# Fitting a minibinder to an acyl carrier protein

The starting design was an 85-residue minibinder that laid its first two helices against an acyl carrier protein from Actinomycetes. Every structure and outcome described here was computed, and none was measured.

Target sequence: MDQAFVDTLRPHLRYLTPEQELRPEDRLRDLGLNSMQAIDLVFDLEDNCGVTLPDDQLTDANFETAGSLWAAVESARSASLQDAR

Starting binder: SEEERIAKRAIDRVKKAIEEAKKGEITESKARYTVATVKVLRKNLANSPVLRKLLIEALKEAIKAGAFSEEINEFFAEVVKDLEQ

A model of the two together, with the target as the first chain:
Amino acid sequence: MDQAFVDTLRPHLRYLTPEQELRPEDRLRDLGLNSMQAIDLVFDLEDNCGVTLPDDQLTDANFETAGSLWAAVESARSASLQDAR
Amino acid sequence: SEEERIAKRAIDRVKKAIEEAKKGEITESKARYTVATVKVLRKNLANSPVLRKLLIEALKEAIKAGAFSEEINEFFAEVVKDLEQ
């Protein structure tokens, strides 16, 4: 997972301290990401990172762990680069 | 509250997407993304009657304008019925 993604995700994880390492297997709901925080995160990804998640990646499975969310972001980043001018 | 802040942000994004759709400038991906946002808002506005009214008004405008597909319009109408109860 790259650092820009981790830095964007951390503020939405209420139970992750600044000293804790975010690992791909970490369960986002256990770290405090609820449905409303997930929406806020998605907007931060668009506003700050230029990433728009595809609608088929907005499933509960994609938000299960940090790794699954990263996979969705990576896929959207690739799609965004193909559409960018 | 934090949930109200996020809900206001999300409603503003829905309203922007509706304006883009009315201009024919919305992508299929953004349209589906808007649907996903409305699904989350539907479940999370119980304690915010002002925000419920704002979302209802926005969705009714989208339906009247025919800005989205018929499938999406039917979903927005269902949400309006649910929130007006």

Binder helix 1 faced an acidic stretch of the target. Its Arg5, Arg9 and Arg13 formed salt bridges across target Asp40, Asp44, Glu46 and Asp47, while its Arg9, Ala10 and Arg13 surrounded target Phe43. On helix 2, binder Arg32 paired with target Asp55, and binder Tyr33 rested on target Val42 and Leu58. Each mutant was compared with its parent sequence, the best design up to that point.

## The two contact helices

Calculations indicated that E2L+I6T+R9K+R32K strongly disfavored complex formation. The mutant could not be placed reliably, so only the old contacts offered clues. Binder Ile6 had covered target Met36, Gln37 and Asp40, and both arginines had formed salt bridges. Lysine keeps the charge but has fewer hydrogen-bond donors, which may have mattered, although no substitution could be blamed individually.

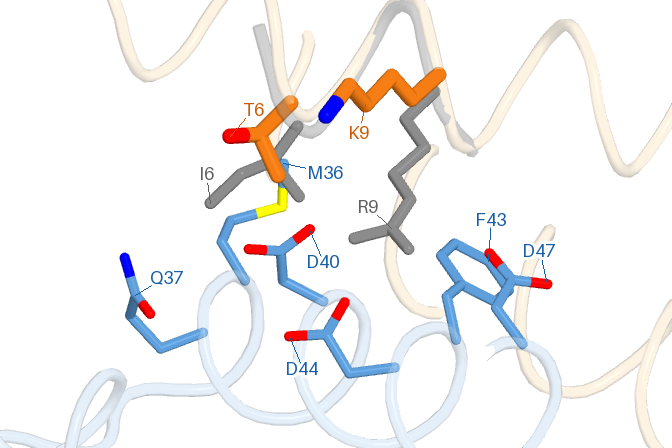
R9K and I6T overlaid on the parent's pose near target Met36, Asp40 and Phe43, with old side chains gray, new ones orange and target residues blue. Dashes in these pictures mark polar contacts in a single prediction; the text counts only contacts that most of the models share.

The binder bearing I6Y+A7V+S29W+Y33N was predicted to stick far worse than the parent sequence. Its position on the target was uncertain. Large rings replaced binder Ile6, against target Met36, and binder Ser29, at the fringe of target Pro54 and Asp55. Crowding was a possible cause, but the effects could not be separated.

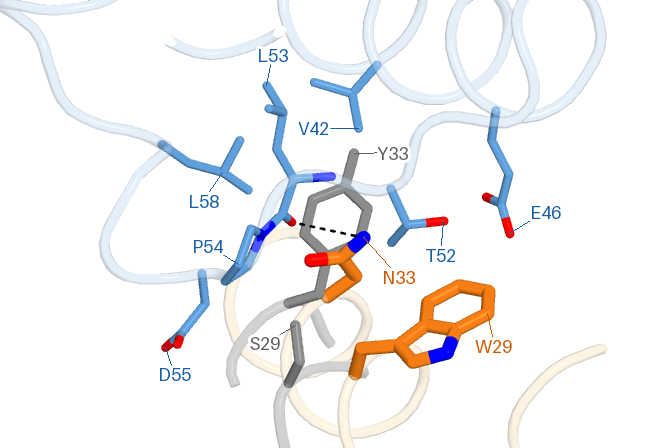
Y33N and S29W near target Val42, Pro54, Asp55 and Leu58.

## Helix 2 and the target loop

After Y33Q, the predicted affinity was much higher. Binder Gln33 kept the contact with target Val42 but exchanged Leu58 for the target's loop residues Thr52 and Leu53. Its neighbors engaged too: binder Ser29 met target Thr52, binder Lys30 paired with target Glu46, and binder Arg32 lay against target Pro54. A slim, flexible amide probably let helix 2 settle against the loop more easily than a ring had. This mutant became the parent sequence.

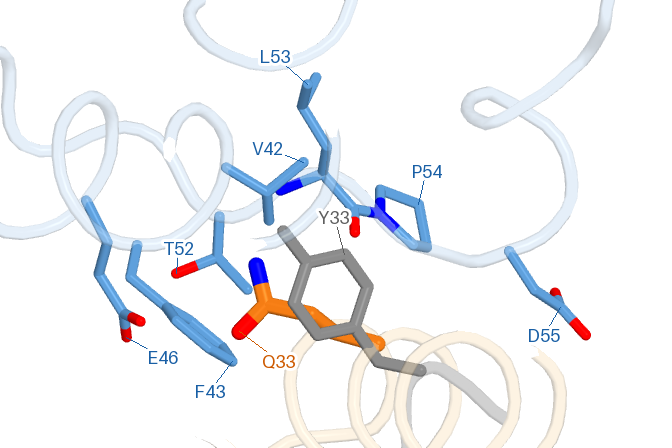
Y33Q among target Val42, Glu46, Thr52 and Leu53.

Compared with this new parent, the binder carrying S29E showed a loss of predicted affinity. Glutamate lay against target Thr52 just as serine had, so the contacts did not explain the loss. Adding negative charge opposite an acidic target may have carried a cost.

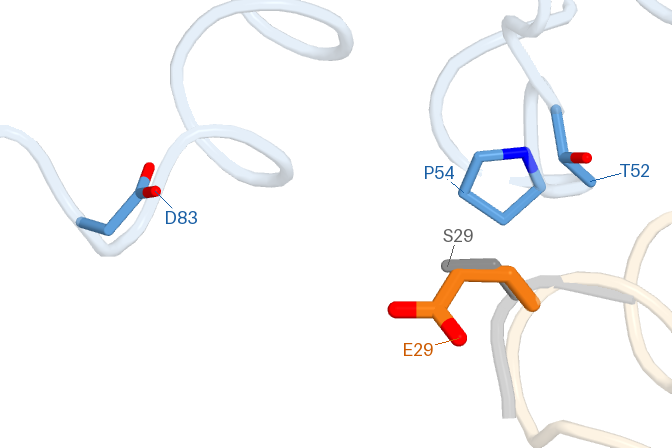
S29E near target Thr52, Pro54 and Asp83.

## Around target Val42, Phe43 and Glu46

In models of the complex, E2T+A7L+R9M+K30R bound much less favorably than the parent sequence. No dependable arrangement emerged. Binder Arg9 had bridged target Asp40, Asp44 and Asp47 and hydrogen-bonded to the Asp40 backbone. Methionine could do neither, making R9M a plausible but unproven cause.

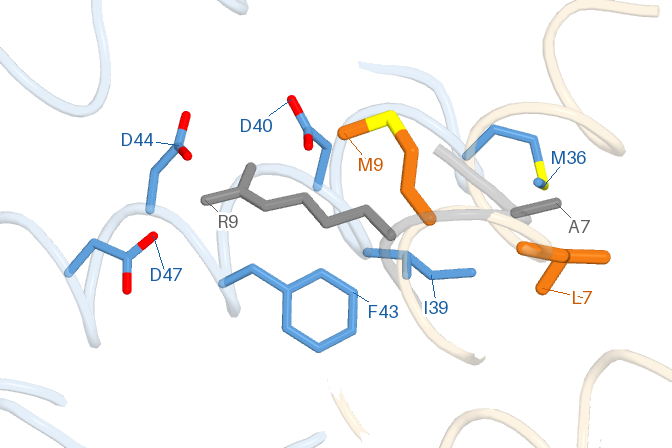
R9M and A7L near target Met36, Asp40, Asp44 and Asp47.

The R13H substitution severely compromised predicted affinity. Histidine on helix 1 still touched target Phe43, but the salt bridges to target Glu46 and Asp47 disappeared, and binder Ser29 and Arg32 lost contacts with the target loop. Shorter and mostly uncharged, histidine apparently could not replace arginine's reach toward the acids.

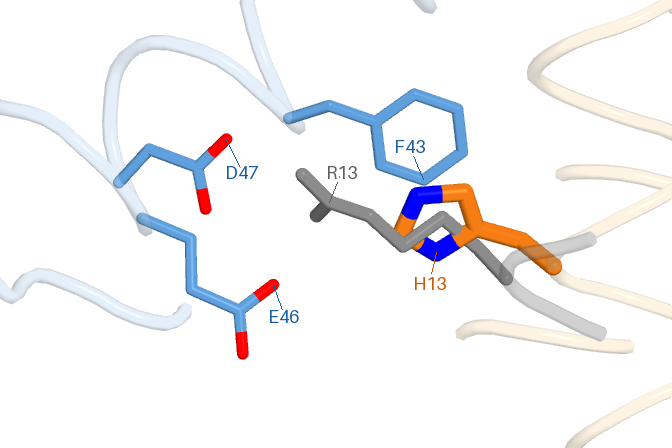
R13H beside target Phe43, Glu46 and Asp47.

Calculations indicated that A10L+R13M+S29Q+N44F greatly disfavored the complex. There was no trustworthy pose to inspect. The mutant again removed the charge of binder Arg13, and it enlarged binder Ala10, which had sat directly against target Phe43. Either change could have contributed.

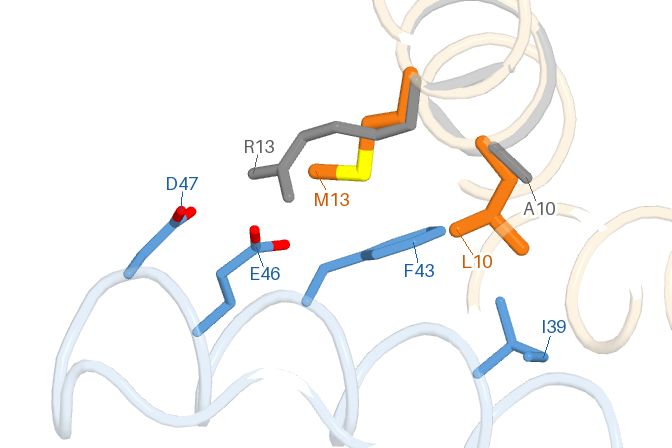
A10L and R13M overlaid on the parent's pose near target Ile39, Phe43, Glu46 and Asp47.

The binder bearing Q33F was expected to stick worse than the parent sequence. Phenylalanine found a hydrophobic patch of target Ile39, Val42, Phe43 and Leu58, but left target Thr52 and Leu53. The contacts that binder Ser29, Lys30 and Arg32 had gained with glutamine vanished as well. As with tyrosine, the ring's local packing seemed to come at its neighbors' expense.

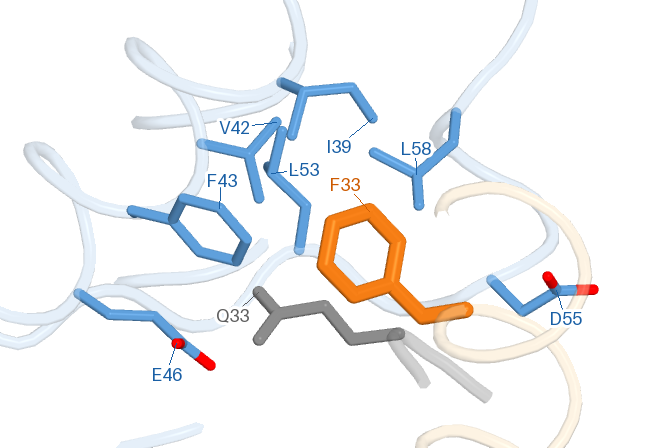
Q33F among target Ile39, Val42, Phe43 and Leu58.

After Q33L, the computed affinity was lower. Leucine retained only target Val42. Binder Arg32 lost its contact with target Pro54 and its backbone hydrogen bond to target Asp55, and binder Ala36 also let go of that aspartate. Lacking a ring was thus not enough; glutamine's length or polar tip probably mattered too.

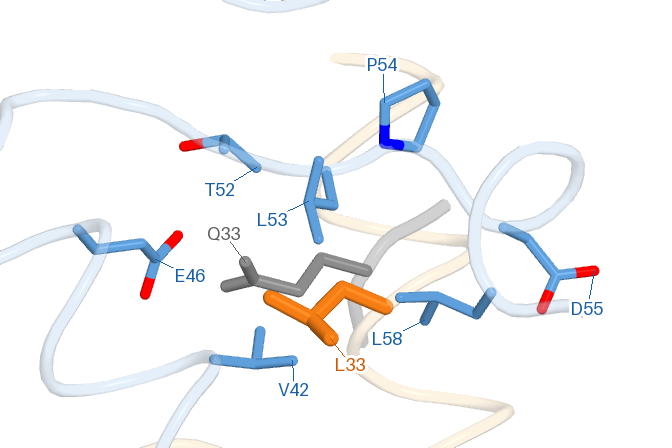
Q33L near target Val42, Thr52, Leu53 and Asp55.

Relative to the parent sequence, R5K+S29E+Q33E+N44K showed a large loss of predicted affinity. Its binding geometry was unresolved. Binder positions 29 and 33, both previously against target Thr52, now carried acids. Repulsion from the acidic target was a reasonable guess, though the two new lysines might also have played a part.

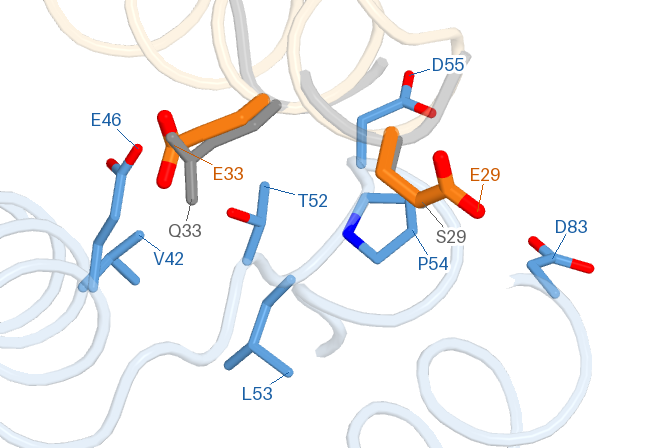
Q33E and S29E near target Glu46, Thr52, Asp55 and Asp83.

In the modelled complex, K30N bound less favorably than the parent sequence. Binder Lys30 had paired with target Glu46 and leaned on target Thr52, whereas the short, neutral asparagine only grazed them. New contacts from binder Thr37 to target Phe43 and from binder Lys39 to target Asp55 apparently did not compensate.

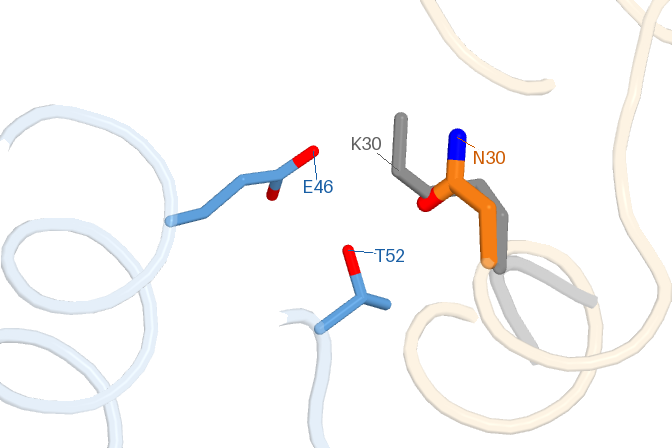
K30N beside target Glu46 and Thr52.

The I6T+S29Y+Q33M+N44D substitutions sharply reduced predicted affinity. The mutant had no well-defined placement. Binder Ile6 and Asn44 had both touched target Met36, and threonine and aspartate may have suited that greasy side chain poorly. Binder Gln33 was also gone, so the cause remained open.

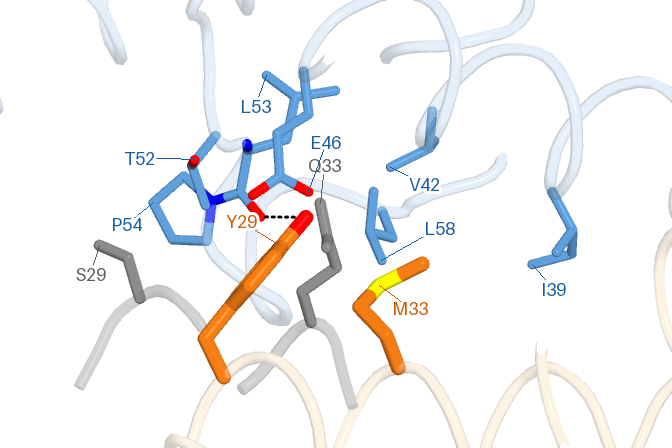
Q33M and S29Y near target Val42, Thr52, Leu53 and Pro54.

## Beside target Asp40 and Asp55

Calculations indicated that E2R was roughly neutral toward complex formation. At the start of helix 1, binder Glu2 had hydrogen-bonded to target Gln37 while sitting near the like charge of target Asp40. Arginine made no lasting contact, so losing a bond and relieving a repulsion may have cancelled out. The parent sequence kept its glutamate.

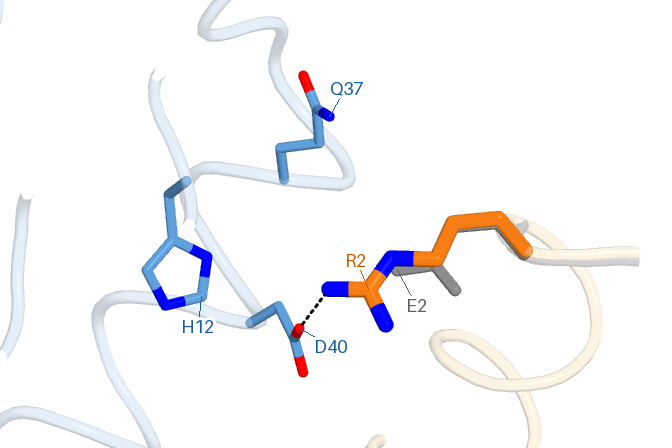
E2R near target His12, Gln37 and Asp40.

The binder bearing R32M was predicted to hold the target less well than the parent sequence. Methionine preserved the packing against target Pro54 and Asp55 but lost both the salt bridge and the backbone hydrogen bond to the latter. Binder Lys39 paired with that aspartate instead, seemingly an incomplete replacement.

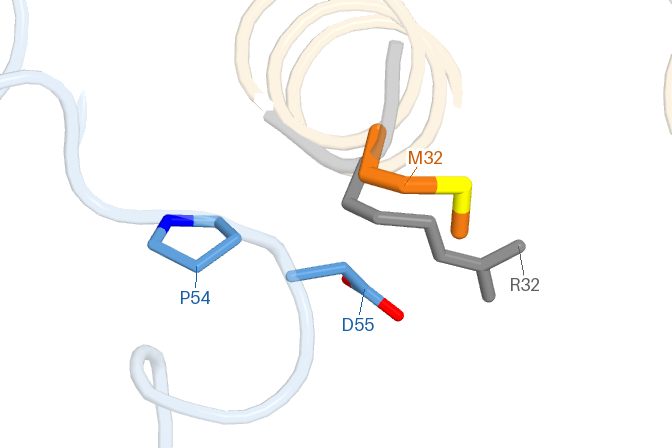
R32M beside target Pro54 and Asp55.

After K39A, the modelled affinity was lower. Binder Lys39, on helix 2, had only brushed target Asp55, and alanine made no persistent contact. The backbone hydrogen bond between binder Arg32 and target Asp55 was also lost. The lysine's charge may have helped draw the acidic loop close even without firm contact.

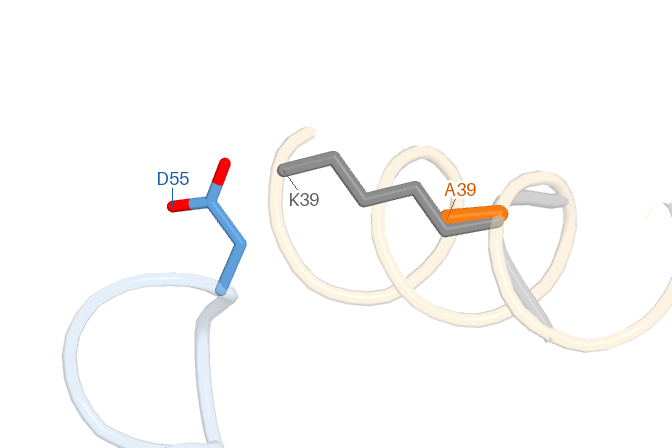
K39A near target Asp55.

## From target Thr52 to Ile39 and Phe43

Compared with the parent sequence, the binder carrying S29Y lost predicted affinity. Tyrosine kept the contact with target Thr52 and added one with target Pro54. The contacts gave no reason for the loss, a reminder that touching more of the target need not help.

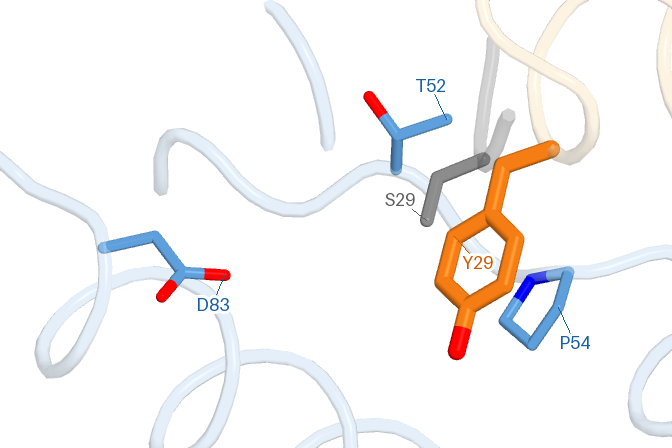
S29Y near target Thr52, Pro54 and Asp83.

In models of the complex, S29E+A36G+T37V+D82S bound more favorably than the parent sequence, and all four substitutions were carried forward. Binder Val37 nestled against target Ile39 and Phe43, which threonine had only skimmed. Binder Gly36 touched target Asp55 more lightly than alanine had, and binder Val35 now met that residue. Binder Gln33 gained hydrogen bonds to target Glu46 and the backbone of target Leu53.

Binder Glu29 stayed on target Thr52 but approached the like charge of target Asp83, while binder position 82, on helix 4, had no regular contact before or after. Since S29E alone had been unfavorable, the gain probably depended on its companions, perhaps through a closer, more hydrophobic fit of helix 2. None could be credited separately.

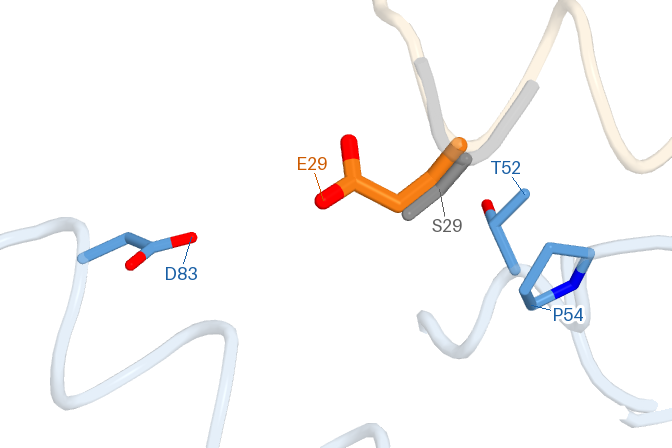
S29E, one of this mutant's substitutions, near target Thr52, Pro54 and Asp83.

The E3K+R9L+R32I+V40F substitutions heavily compromised the predicted affinity of that new parent. The mutant's contacts could not be established. Binder Glu3 had touched target Met36, and binder Val40 had rested on target Ser35 and Ile39, where phenylalanine may have been too bulky. Removing the salt bridges of both binder Arg9 and Arg32 was another likely contributor.

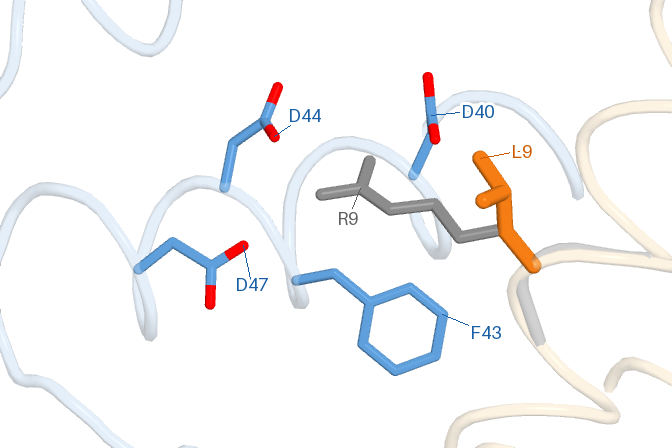
R9L overlaid on the parent's pose near target Asp40, Phe43, Asp44 and Asp47.

## The interface as a whole

The best design carried S29E+Y33Q+A36G+T37V+D82S. It had a confidently modelled interface and was predicted to bind far better than the start.

Final binder: SEEERIAKRAIDRVKKAIEEAKKGEITEEKARQTVGVVKVLRKNLANSPVLRKLLIEALKEAIKAGAFSEEINEFFAEVVKSLEQ

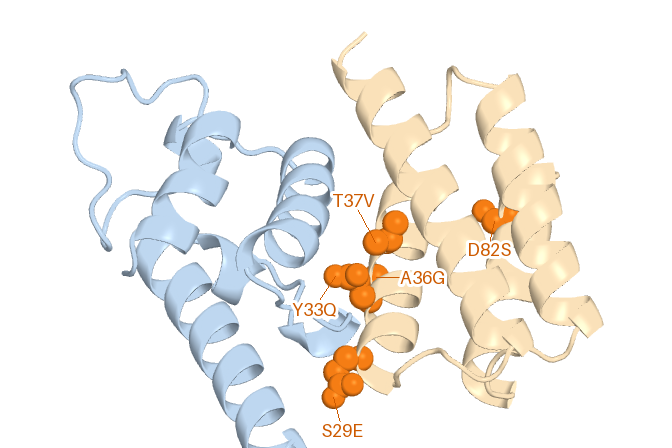
The final complex, with the target pale blue, the binder pale orange and side chains that differ from the start as orange spheres.

The predictions favored long, positive binder side chains opposite the target's acids. Single substitutions supported keeping binder Arg13 and Lys30 near target Glu46, and binder Arg32 and Lys39 near target Asp55. Binder Arg9 also looked central, though it was changed only in combinations. At binder position 33, glutamine, able to reach the target loop and form hydrogen bonds, was preferred to tyrosine, phenylalanine or leucine. The favored design covered target Met36, Ile39 and Phe43 with modest nonpolar side chains: binder Ile6, Ala10, Val37 and Val40.

The predictions argued against neutralizing those basic residues, placing a ring at binder position 29 or 33, or introducing glutamate at position 29 on its own. Extra packing appeared worthwhile only when the salt bridges and the hold on the target loop survived.